# Nanobody replacements against a MarR family regulator

The target is a MarR family transcriptional regulator from Amycolatopsis.

Target sequence: MSSERAELVERILGGSRALSTETVMFHTAIAEQGGLSVVESKVADYLARFGPQTPKALSQLSGLAPASITALIDRLVGKGVVARKPHPEDRRKVLIEIDAGMMAAAAPMWDHLVKSVREACERYTEGELETVLRFLADVTAITHESTEMITHGNR

Starting nanobody, numbered sequentially along the chain: QVQLVESGGGLVQPGGSLRLSCVDSRSSSFVLQWNWYRQAPGKERELVAALDIVKRTLYADSVKGRFTISRDNAKNTVYLQMRDLKPEDTAVYYCNLGFDFPFGKSPWGQGTQVTVSS

This is the structural model for those sequences.
């Protein structure tokens, strides 16, 4: 491996760490603006990404026990972040849905990031963007696997 | 523009199986997240299964244990393996990319019809 290549790889590792720090800071700021805890923000994010979910599905996604997820949903309802609605297939069950008004109110907080990233991408060729996408996929998978090794394979 | 093509639907008896496929027609792109939705007559579209880049899966309660989502990165294709099909599974099935909020919305394709009847 050339010294130039080794230096680039080291810079990529450092850049990945710097990006991770700023991503955490950004999500923390979003949560603070909404008056949400970290866990509440995680659940809201799941609902925004995946649409309406049962409390059972949210318990599985979040890793929270059923009593804890129920209490968290109650807090989110009280904050106007989510609503309970009847399950279309079983009226005894409920779906938790993110509030459309809250989503519309939160969207502007993302505007500068989304616009700026799109503008930054205009400075790259299509081939360069595909390379970046592959790298992001690789690092995401590597980070997930490394986390799993810490939480499940290392006691 | 992303163009997603679903296939593999058909008519099947209760208890039968089908495997749906969805391909992104642009072979050079990576898909970071796949979703399967379905829409029965007179109902809203509902999420059936999701698979993200780190292989986390989400299933609707009504299909959990019967349906399996998977992907083949080399073919840029996602699959929905459906087993023990029930009349309630009758719907048009759509795939999409999970880039809605805060980004944009993935377009919907024409879907693939699954009909479960005796």
């Amino acid at each position: 491996m050339s010294s130039e290549r080794a230096e680039l790889v080291e810079r990529i590792l450092g850049g990945s760490r710097a990006l991770s720090t700023e991503t955490v800071m950004f999500h923390t700021a979003i949560a603070e603006q909404g008056g949400l805890s970290v866990v509440e923000s995680k659940v809201a994010d799941y609902l925004a990404r995946f649409g309406p979910q049962t409390p059972k599905a949210l318990s599985q996604l979040s890793g929270l026990a059923p009593a804890s997820i129920t209490a968290l949903i109650d807090r989110l309802v009280g904050k106007g972040v989510v609503a309970r609605k009847p399950h279309p297939e079983d009226r005894r069950k409920v779906l938790i849905e993110i509030d459309a008004g809250m989503m519309a109110a939160a969207a502007p907080m993302w505007d500068h990031l989304v616009k700026s990233v799109r503008e930054a991408c205009e400075r790259y060729t299509e081939g360069e963007l595909e390379t970046v996408l592959r790298f992001l996929a690789d690092v995401t998978a590597i980070t997930h696997e490394s986390t799993e090794m810490i939480t499940h394979g290392n006691r | 523009q992303v163009q997603l093509v679903e296939s593999g639907g058909g008519l099947v008896q209760p208890g039968g199986s089908l495997r749906l496929s969805c391909v992104d027609s642009r072979s050079s792109s990576f898909v970071l997240q796949w979703n399967w939705y379905r829409q029965a007559p007179g109902k809203e579209r509902e999420l059936v299964a999701a698979l993200d880049i780190v292989k986390r899966t989400l299933y609707a309660d009504s299909v959990k244990g019967r349906f399996t989502i998977s992907r083949d990165n080399a073919k840029n294709t996602v699959y929905l393996q459906m087993r023990d099909l029930k009349p309630e599974d009758t719907a048009v099935y759509y795939c999409n990319l999970g880039f809605d909020f805060p980004f944009g919305k993935s377009p919907w394709g024409q879907g693939t019809q699954v009909t479960v009847s005796s």

Nobody has measured binding here; every structure and outcome is a computed prediction.

## 1. Positions 30, 35 and 103

What happens to binding when the starting nanobody, the first template, carries p.Phe30Leu/p.Asn35Leu/p.Phe103Tyr?

Predicted binding stays about level, and the template is kept. In CDR1, Leu30 retains the target's Leu133 but loses Arg134, while framework Leu35 only grazes the target. In CDR3, Tyr103 adds the target's Trp110 to the contact with Val114. Small gains and losses may cancel.

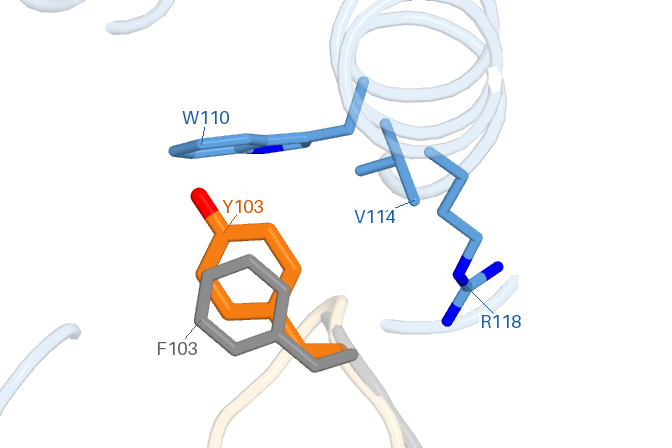
The p.Phe103Tyr replacement near the target's Trp110, Val114 and Arg118, with the old side chain gray, the new one orange and target residues blue. Each close-up shows one of several predicted models, with close polar atoms joined by dashes; only those that persist from model to model count as bonds in the text.

## 2. Positions 28, 101 and 103

If you try p.Ser28Arg/p.Phe101Ala/p.Phe103Ile, what outcome would you anticipate?

A decline in predicted binding, so the template stands. In CDR1, Arg28 turns a hydrogen bond with the target's Glu130 into a salt bridge. In CDR3, however, Ala101 gives up the target's Met103, Ala107 and Trp110, and Ile103 trades packing on Val114 for a backbone hydrogen bond to Arg118. The lost nonpolar contact plausibly outweighs the polar gains.

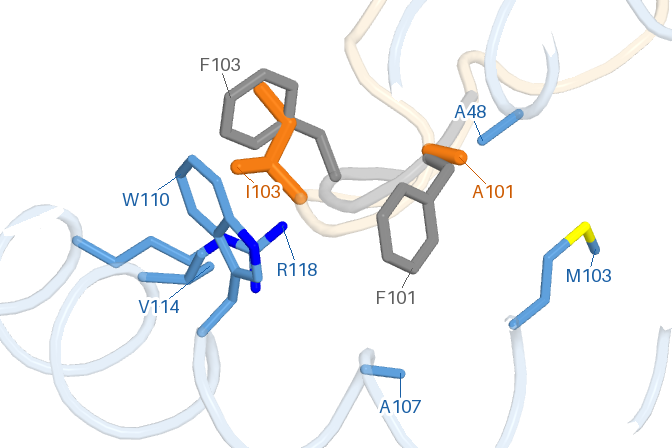
The p.Phe101Ala/p.Phe103Ile replacements with the target's Met103, Ala107, Trp110, Val114 and Arg118.

## 3. Positions 54 and 102

How does p.Val54Ile/p.Pro102Thr compare with the template in affinity?

It is predicted to fall far short and is dropped. In the template, CDR2's Val54 rests against the target's Thr140 and His144, and CDR3's Pro102 against Trp110. The mutant cannot be placed reliably on the target. Extra bulk at 54 or a loop loosened by losing proline could be responsible.

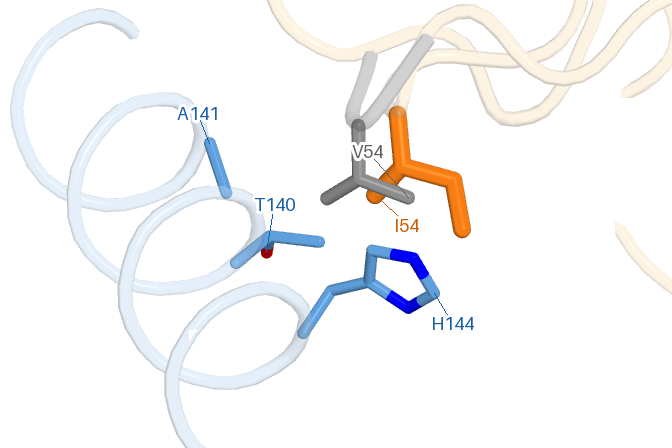
The p.Val54Ile replacement beside the target's Thr140, Ala141 and His144.

## 4. Positions 30 and 32

Does p.Phe30Val/p.Leu32Met hold onto the target as well as the template does?

Yes, and it is predicted to hold better, becoming the new template. In CDR1, the smaller Val30 preserves phenylalanine's contacts with the target's Leu133 and Arg134, while the flexible Met32 reaches Ala137 as well as Leu133. The binder's Ser29 also gains a hydrogen bond to the target's Glu130. The pair seems to fit this helix more closely.

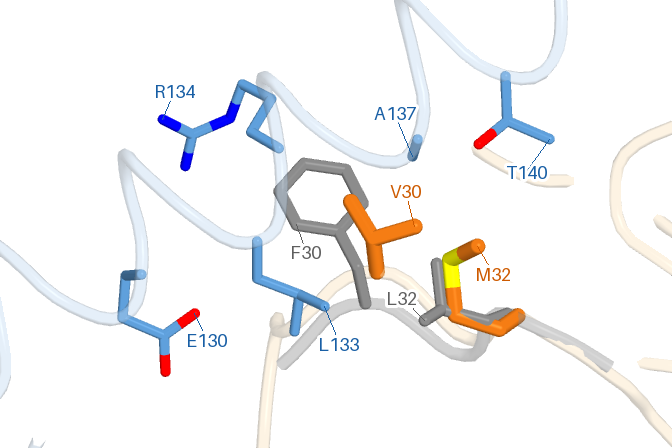
The p.Phe30Val/p.Leu32Met replacements along the target's Glu130, Leu133, Arg134 and Ala137.

## 5. Positions 99, 101 and 103

True or false: p.Phe99Tyr/p.Phe101Tyr/p.Phe103Trp changes binding very little.

True, by prediction, and the template remains. In CDR3, Tyr99 loses a faint touch on the target's Arg49, Tyr101 keeps Met103 while exchanging Ala107 for Ala48 and Arg49, and Trp103 covers Trp110 and Val114 as phenylalanine did. The loop appears to accommodate different aromatic rings.

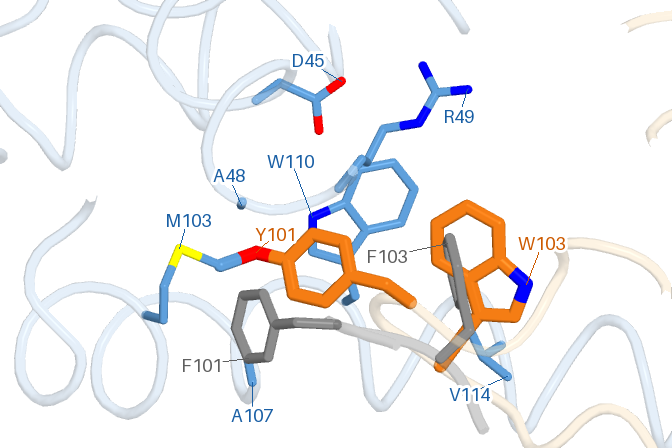
The p.Phe101Tyr/p.Phe103Trp replacements among the target's Ala48, Arg49, Met103, Trp110 and Val114.

## 6. Positions 30 and 56

What happens to binding when the nanobody carries p.Val30Tyr/p.Arg56Tyr?

Binding probably deteriorates in the model, so neither replacement is kept. Tyr30 adds the target's Ala137 to Leu133 and Arg134. In CDR2, Arg56 only brushed the target's His144, whereas Tyr56 lies against Phe50 and Leu61. The added packing does not explain the decline, though the binder's Ser29 does lose its bond to the target's Glu130.

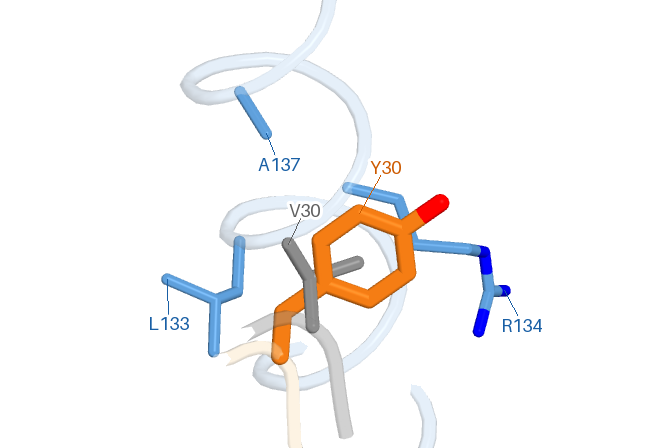
The p.Val30Tyr replacement against the target's Leu133, Arg134 and Ala137.

## 7. Positions 29 and 101

What outcome would you anticipate from p.Ser29Phe/p.Phe101Val?

Essentially no predicted change, leaving the template in place. CDR1's Phe29 replaces the hydrogen bond to the target's Glu130 with packing against Glu126 and Glu130. Val101 leaves the target's Met103 and Ala107 and just reaches Val114. Either the new packing compensates, or the old contacts matter little.

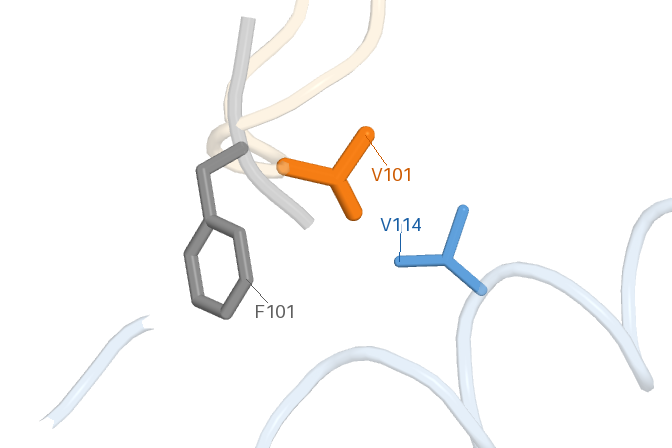
The p.Phe101Val replacement near the target's Val114, with the old binder overlaid on the new pose.

## 8. Positions 50, 56 and 103

How does the affinity of p.Ala50Gly/p.Arg56Asn/p.Phe103Thr compare with the template's?

It falls short in the prediction and is set aside. In CDR2, Gly50 loses alanine's contact with the target's Phe50, and Asn56 no longer reaches His144. Thr103 gives up the target's Trp110 and Val114 for a slight touch on Asp111, and the binder shifts. Shrinking these side chains together may remove too much support.

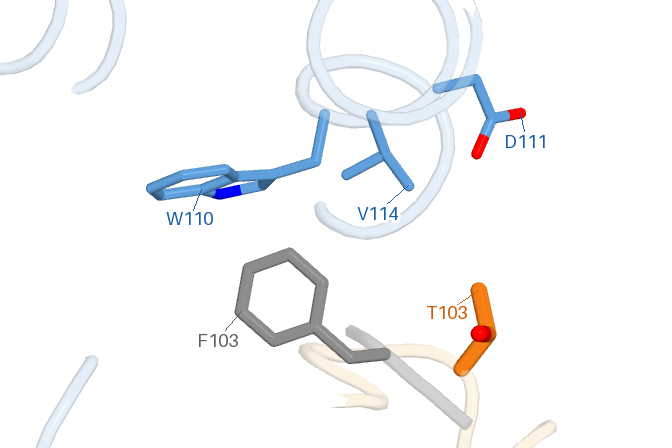
The p.Phe103Thr replacement near the target's Trp110, Asp111 and Val114.

## 9. Positions 30 and 32

Does p.Val30Tyr/p.Met32Leu grip the target as well as the template does?

No, its predicted grip is far weaker, and it is discarded. Val30 and Met32 covered the target's Leu133, Arg134 and Ala137, but the mutant has no dependable placement. Leu32 worked beside the original Phe30, and Tyr30 still docked beside Met32 in mutant 6, so the combination may be what fits poorly.

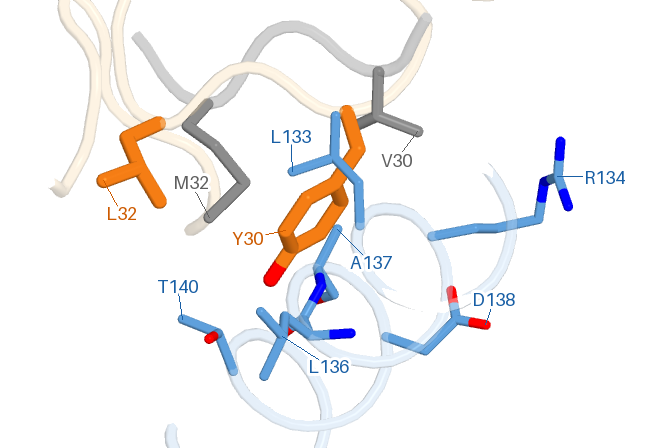
The p.Val30Tyr/p.Met32Leu mutant overlaid on the earlier pose, beside the target's Leu133, Arg134 and Ala137.

## 10. Positions 32 and 33

True or false: p.Met32Glu/p.Gln33Tyr makes little difference to binding.

False; predicted binding deteriorates, and the template stays. Glu32 loses the target's Ala137 and hardly meets Leu133, while its CDR1 neighbor Tyr33 contacts the target's Arg49 instead of Phe50. The binder's Ser29 and Val30 also lose contacts. A carboxylate probably suits the nonpolar patch poorly, although Tyr33 may share the blame.

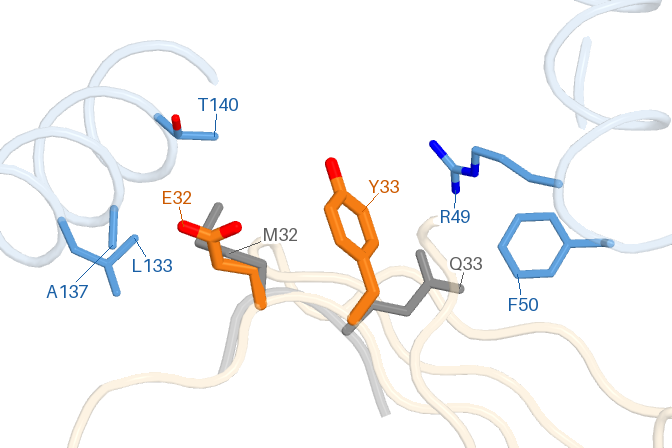
The p.Met32Glu/p.Gln33Tyr replacements with the target's Arg49, Phe50, Leu133 and Ala137.

## 11. Positions 33 and 101

What becomes of binding with p.Gln33Ser/p.Phe101Tyr?

Predicted binding deteriorates sharply, so the mutant goes no further. Ser33 adds the target's Arg49 to Phe50, and Tyr101 spreads toward Ala44, Asp45 and Ile98. But the binder moves, and CDR1 loses contacts with the target's Glu130, Arg134 and Ala137. Tyr101 was tolerated in mutant 5, which casts suspicion on Ser33 or the pairing.

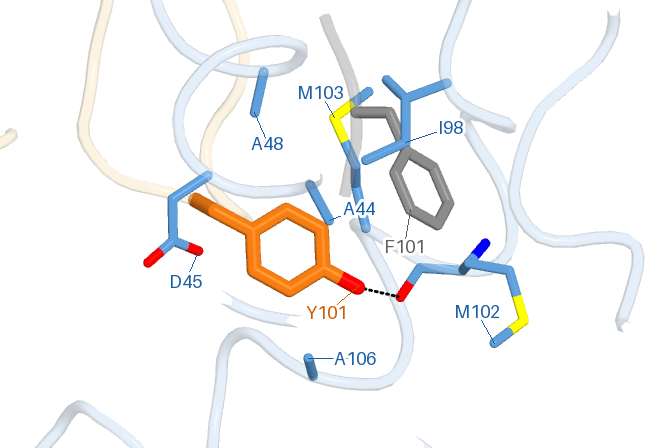
The p.Phe101Tyr replacement among the target's Ala44, Asp45, Ala48, Ile98 and Met103, with the old binder overlaid on the new pose.

## 12. Positions 58 and 103

If you try p.Leu58His/p.Phe103Gln, what would you expect?

An improvement in predicted binding, making this the template. CDR2's His58 keeps the target's Phe50 and trades Leu61 for packing and a hydrogen bond with Tyr46. Framework Asp61 and Lys64 gain the target's Leu95 and Gln53, respectively. Gln103 leaves the target's Trp110 and Val114 without finding a stable partner, so the benefit may come from the CDR2 and framework side.

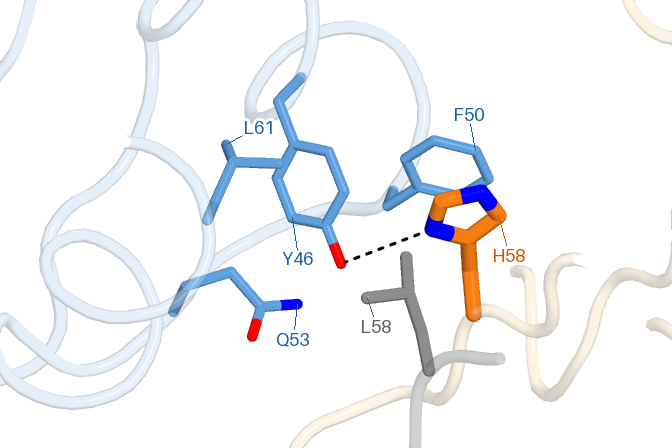
The p.Leu58His replacement beside the target's Tyr46, Phe50, Gln53 and Leu61.

## 13. Positions 33 and 99

How does p.Gln33Ser/p.Phe99Tyr measure up to the template in affinity?

It is predicted to fall well below it and is dropped. Ser33, like glutamine, only skims the target, and Tyr99 loosens phenylalanine's packing on the target's Arg49. The binder shifts, and its Asp61 loses the target's His87 and Leu95. Both Ser33 mutants move and fare much worse, suggesting that Gln33 helps set the pose, though it is never replaced alone.

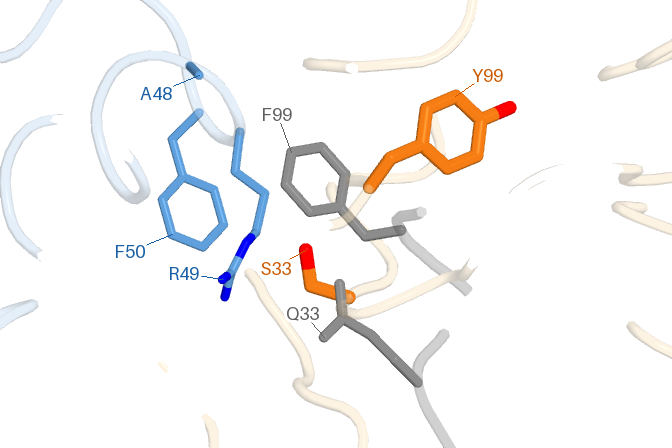
The p.Gln33Ser/p.Phe99Tyr replacements near the target's Ala48, Arg49 and Phe50.

## 14. Positions 50, 58 and 99

Does p.Ala50Phe/p.His58Ile/p.Phe99Ala hold the target as well as before?

Yes, and better still in the model, so it becomes the template. The binder's new Phe50 packs against the target's Phe50, which alanine scarcely reached. Ile58 exchanges the target's Tyr46 for Leu61 while keeping Phe50. Ala99 leaves the target's Arg49, which now forms a salt bridge with the binder's Asp100, and framework Lys86 pairs with the target's Glu89. Fuller nonpolar packing and these charge pairs plausibly work together.

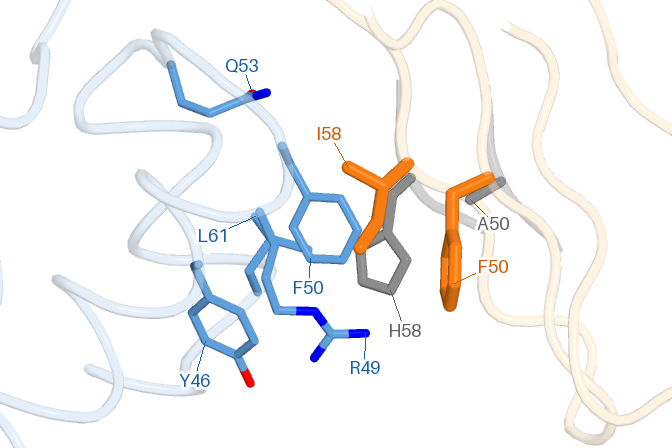
The p.Ala50Phe/p.His58Ile replacements around the target's Tyr46, Arg49, Phe50 and Leu61.

## 15. Positions 28, 56 and 59

True or false: p.Ser28Gly/p.Arg56Pro/p.Tyr59Ser leaves binding much as it is.

False; predicted binding drops steeply, and the template is retained. Gly28 remains marginal, Pro56 loses a light touch on the target's His144, and CDR2's Ser59 lacks Tyr59's backbone hydrogen bond to the target's Gln53. The binder shifts, taking Ile58 off the target's Phe50 and Leu61. Proline or the lost tyrosine ring may distort CDR2.

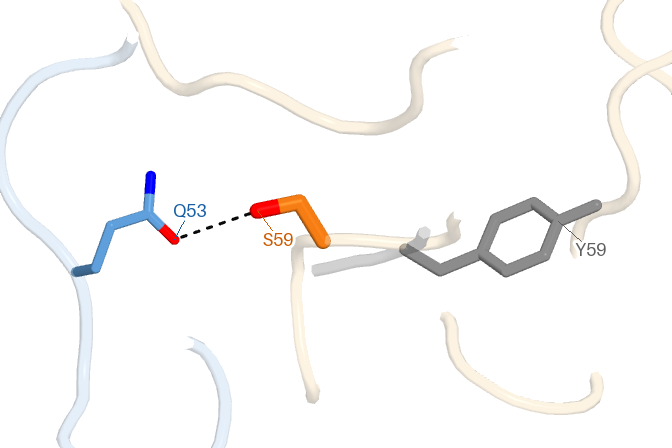
The p.Tyr59Ser replacement near the target's Gln53, with the old binder overlaid on the new pose.

## 16. Positions 58 and 100

What happens to binding with p.Ile58Arg/p.Asp100Asn?

It probably deteriorates in the model, and the template stands. Arg58 contacts the target's Tyr46 and Phe50 but leaves Leu61, while neutral Asn100 in CDR3 cannot keep the salt bridge to the target's Arg49. His58 also left Leu61, yet in an improved mutant, so the lost salt bridge or the new charge at 58 is the likelier cause.

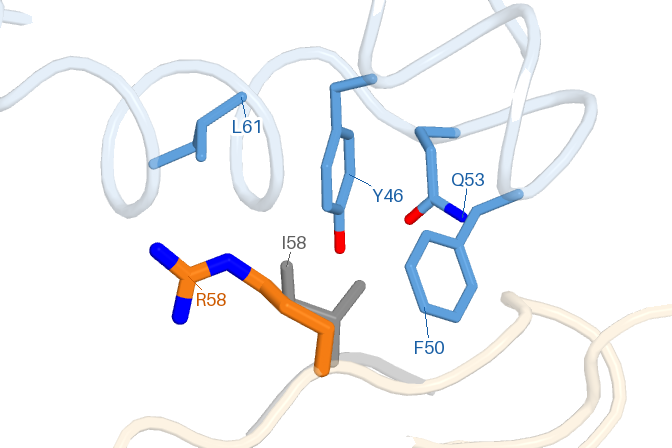
The p.Ile58Arg replacement among the target's Tyr46, Phe50, Gln53 and Leu61.

## What the target wants

The best design is mutant 14, carrying p.Phe30Val/p.Leu32Met/p.Ala50Phe/p.Phe99Ala/p.Phe103Gln/p.Leu58Ile relative to the start. It is predicted to bind far better than the starting nanobody, with a confidently modelled interface.

Final sequence: QVQLVESGGGLVQPGGSLRLSCVDSRSSSVVMQWNWYRQAPGKERELVAFLDIVKRTIYADSVKGRFTISRDNAKNTVYLQMRDLKPEDTAVYYCNLGADFPQGKSPWGQGTQVTVSS

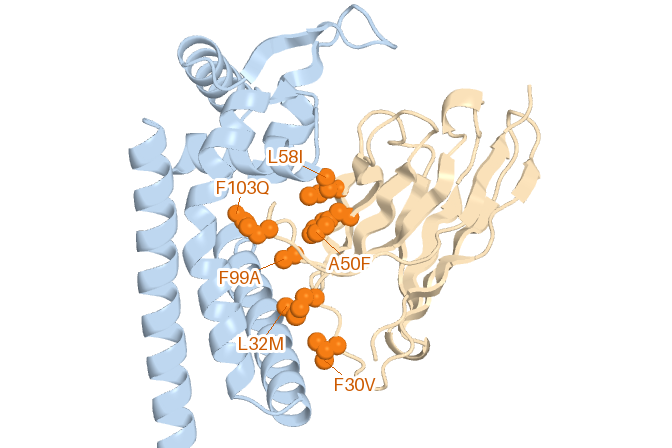
The final complex, with the target pale blue, the binder pale orange and side chains that differ from the start as orange spheres.

The predictions favor nonpolar side chains on two target surfaces. The binder's Val30, Met32, Ile53 and Val54 line the helix running from Leu133 to His144, while its Leu47, Phe50 and Ile58 gather around the target's Phe50.

In CDR3, Phe101 and Pro102 cover the target's Trp110, Val114 and Ala107. Position 103 need not be aromatic: in this design, Gln103 hydrogen-bonds to the target's Asp111 and the backbone of Ala107.

The favored polar partners are an acid at binder position 100 for the target's Arg49, Lys86 for Glu89, Asp61 for His87, and Lys64 and the Tyr59 backbone for Gln53.

The predictions argue against tyrosine at binder position 30, charge at 32 or 58, serine at 33, neutralizing Asp100, and disturbing Val54 with Pro102 or Arg56 with Tyr59. Because every mutant combines replacements, these cautions are inferences. Extra contacts alone are a poor guide, especially when the binder has to shift to make them.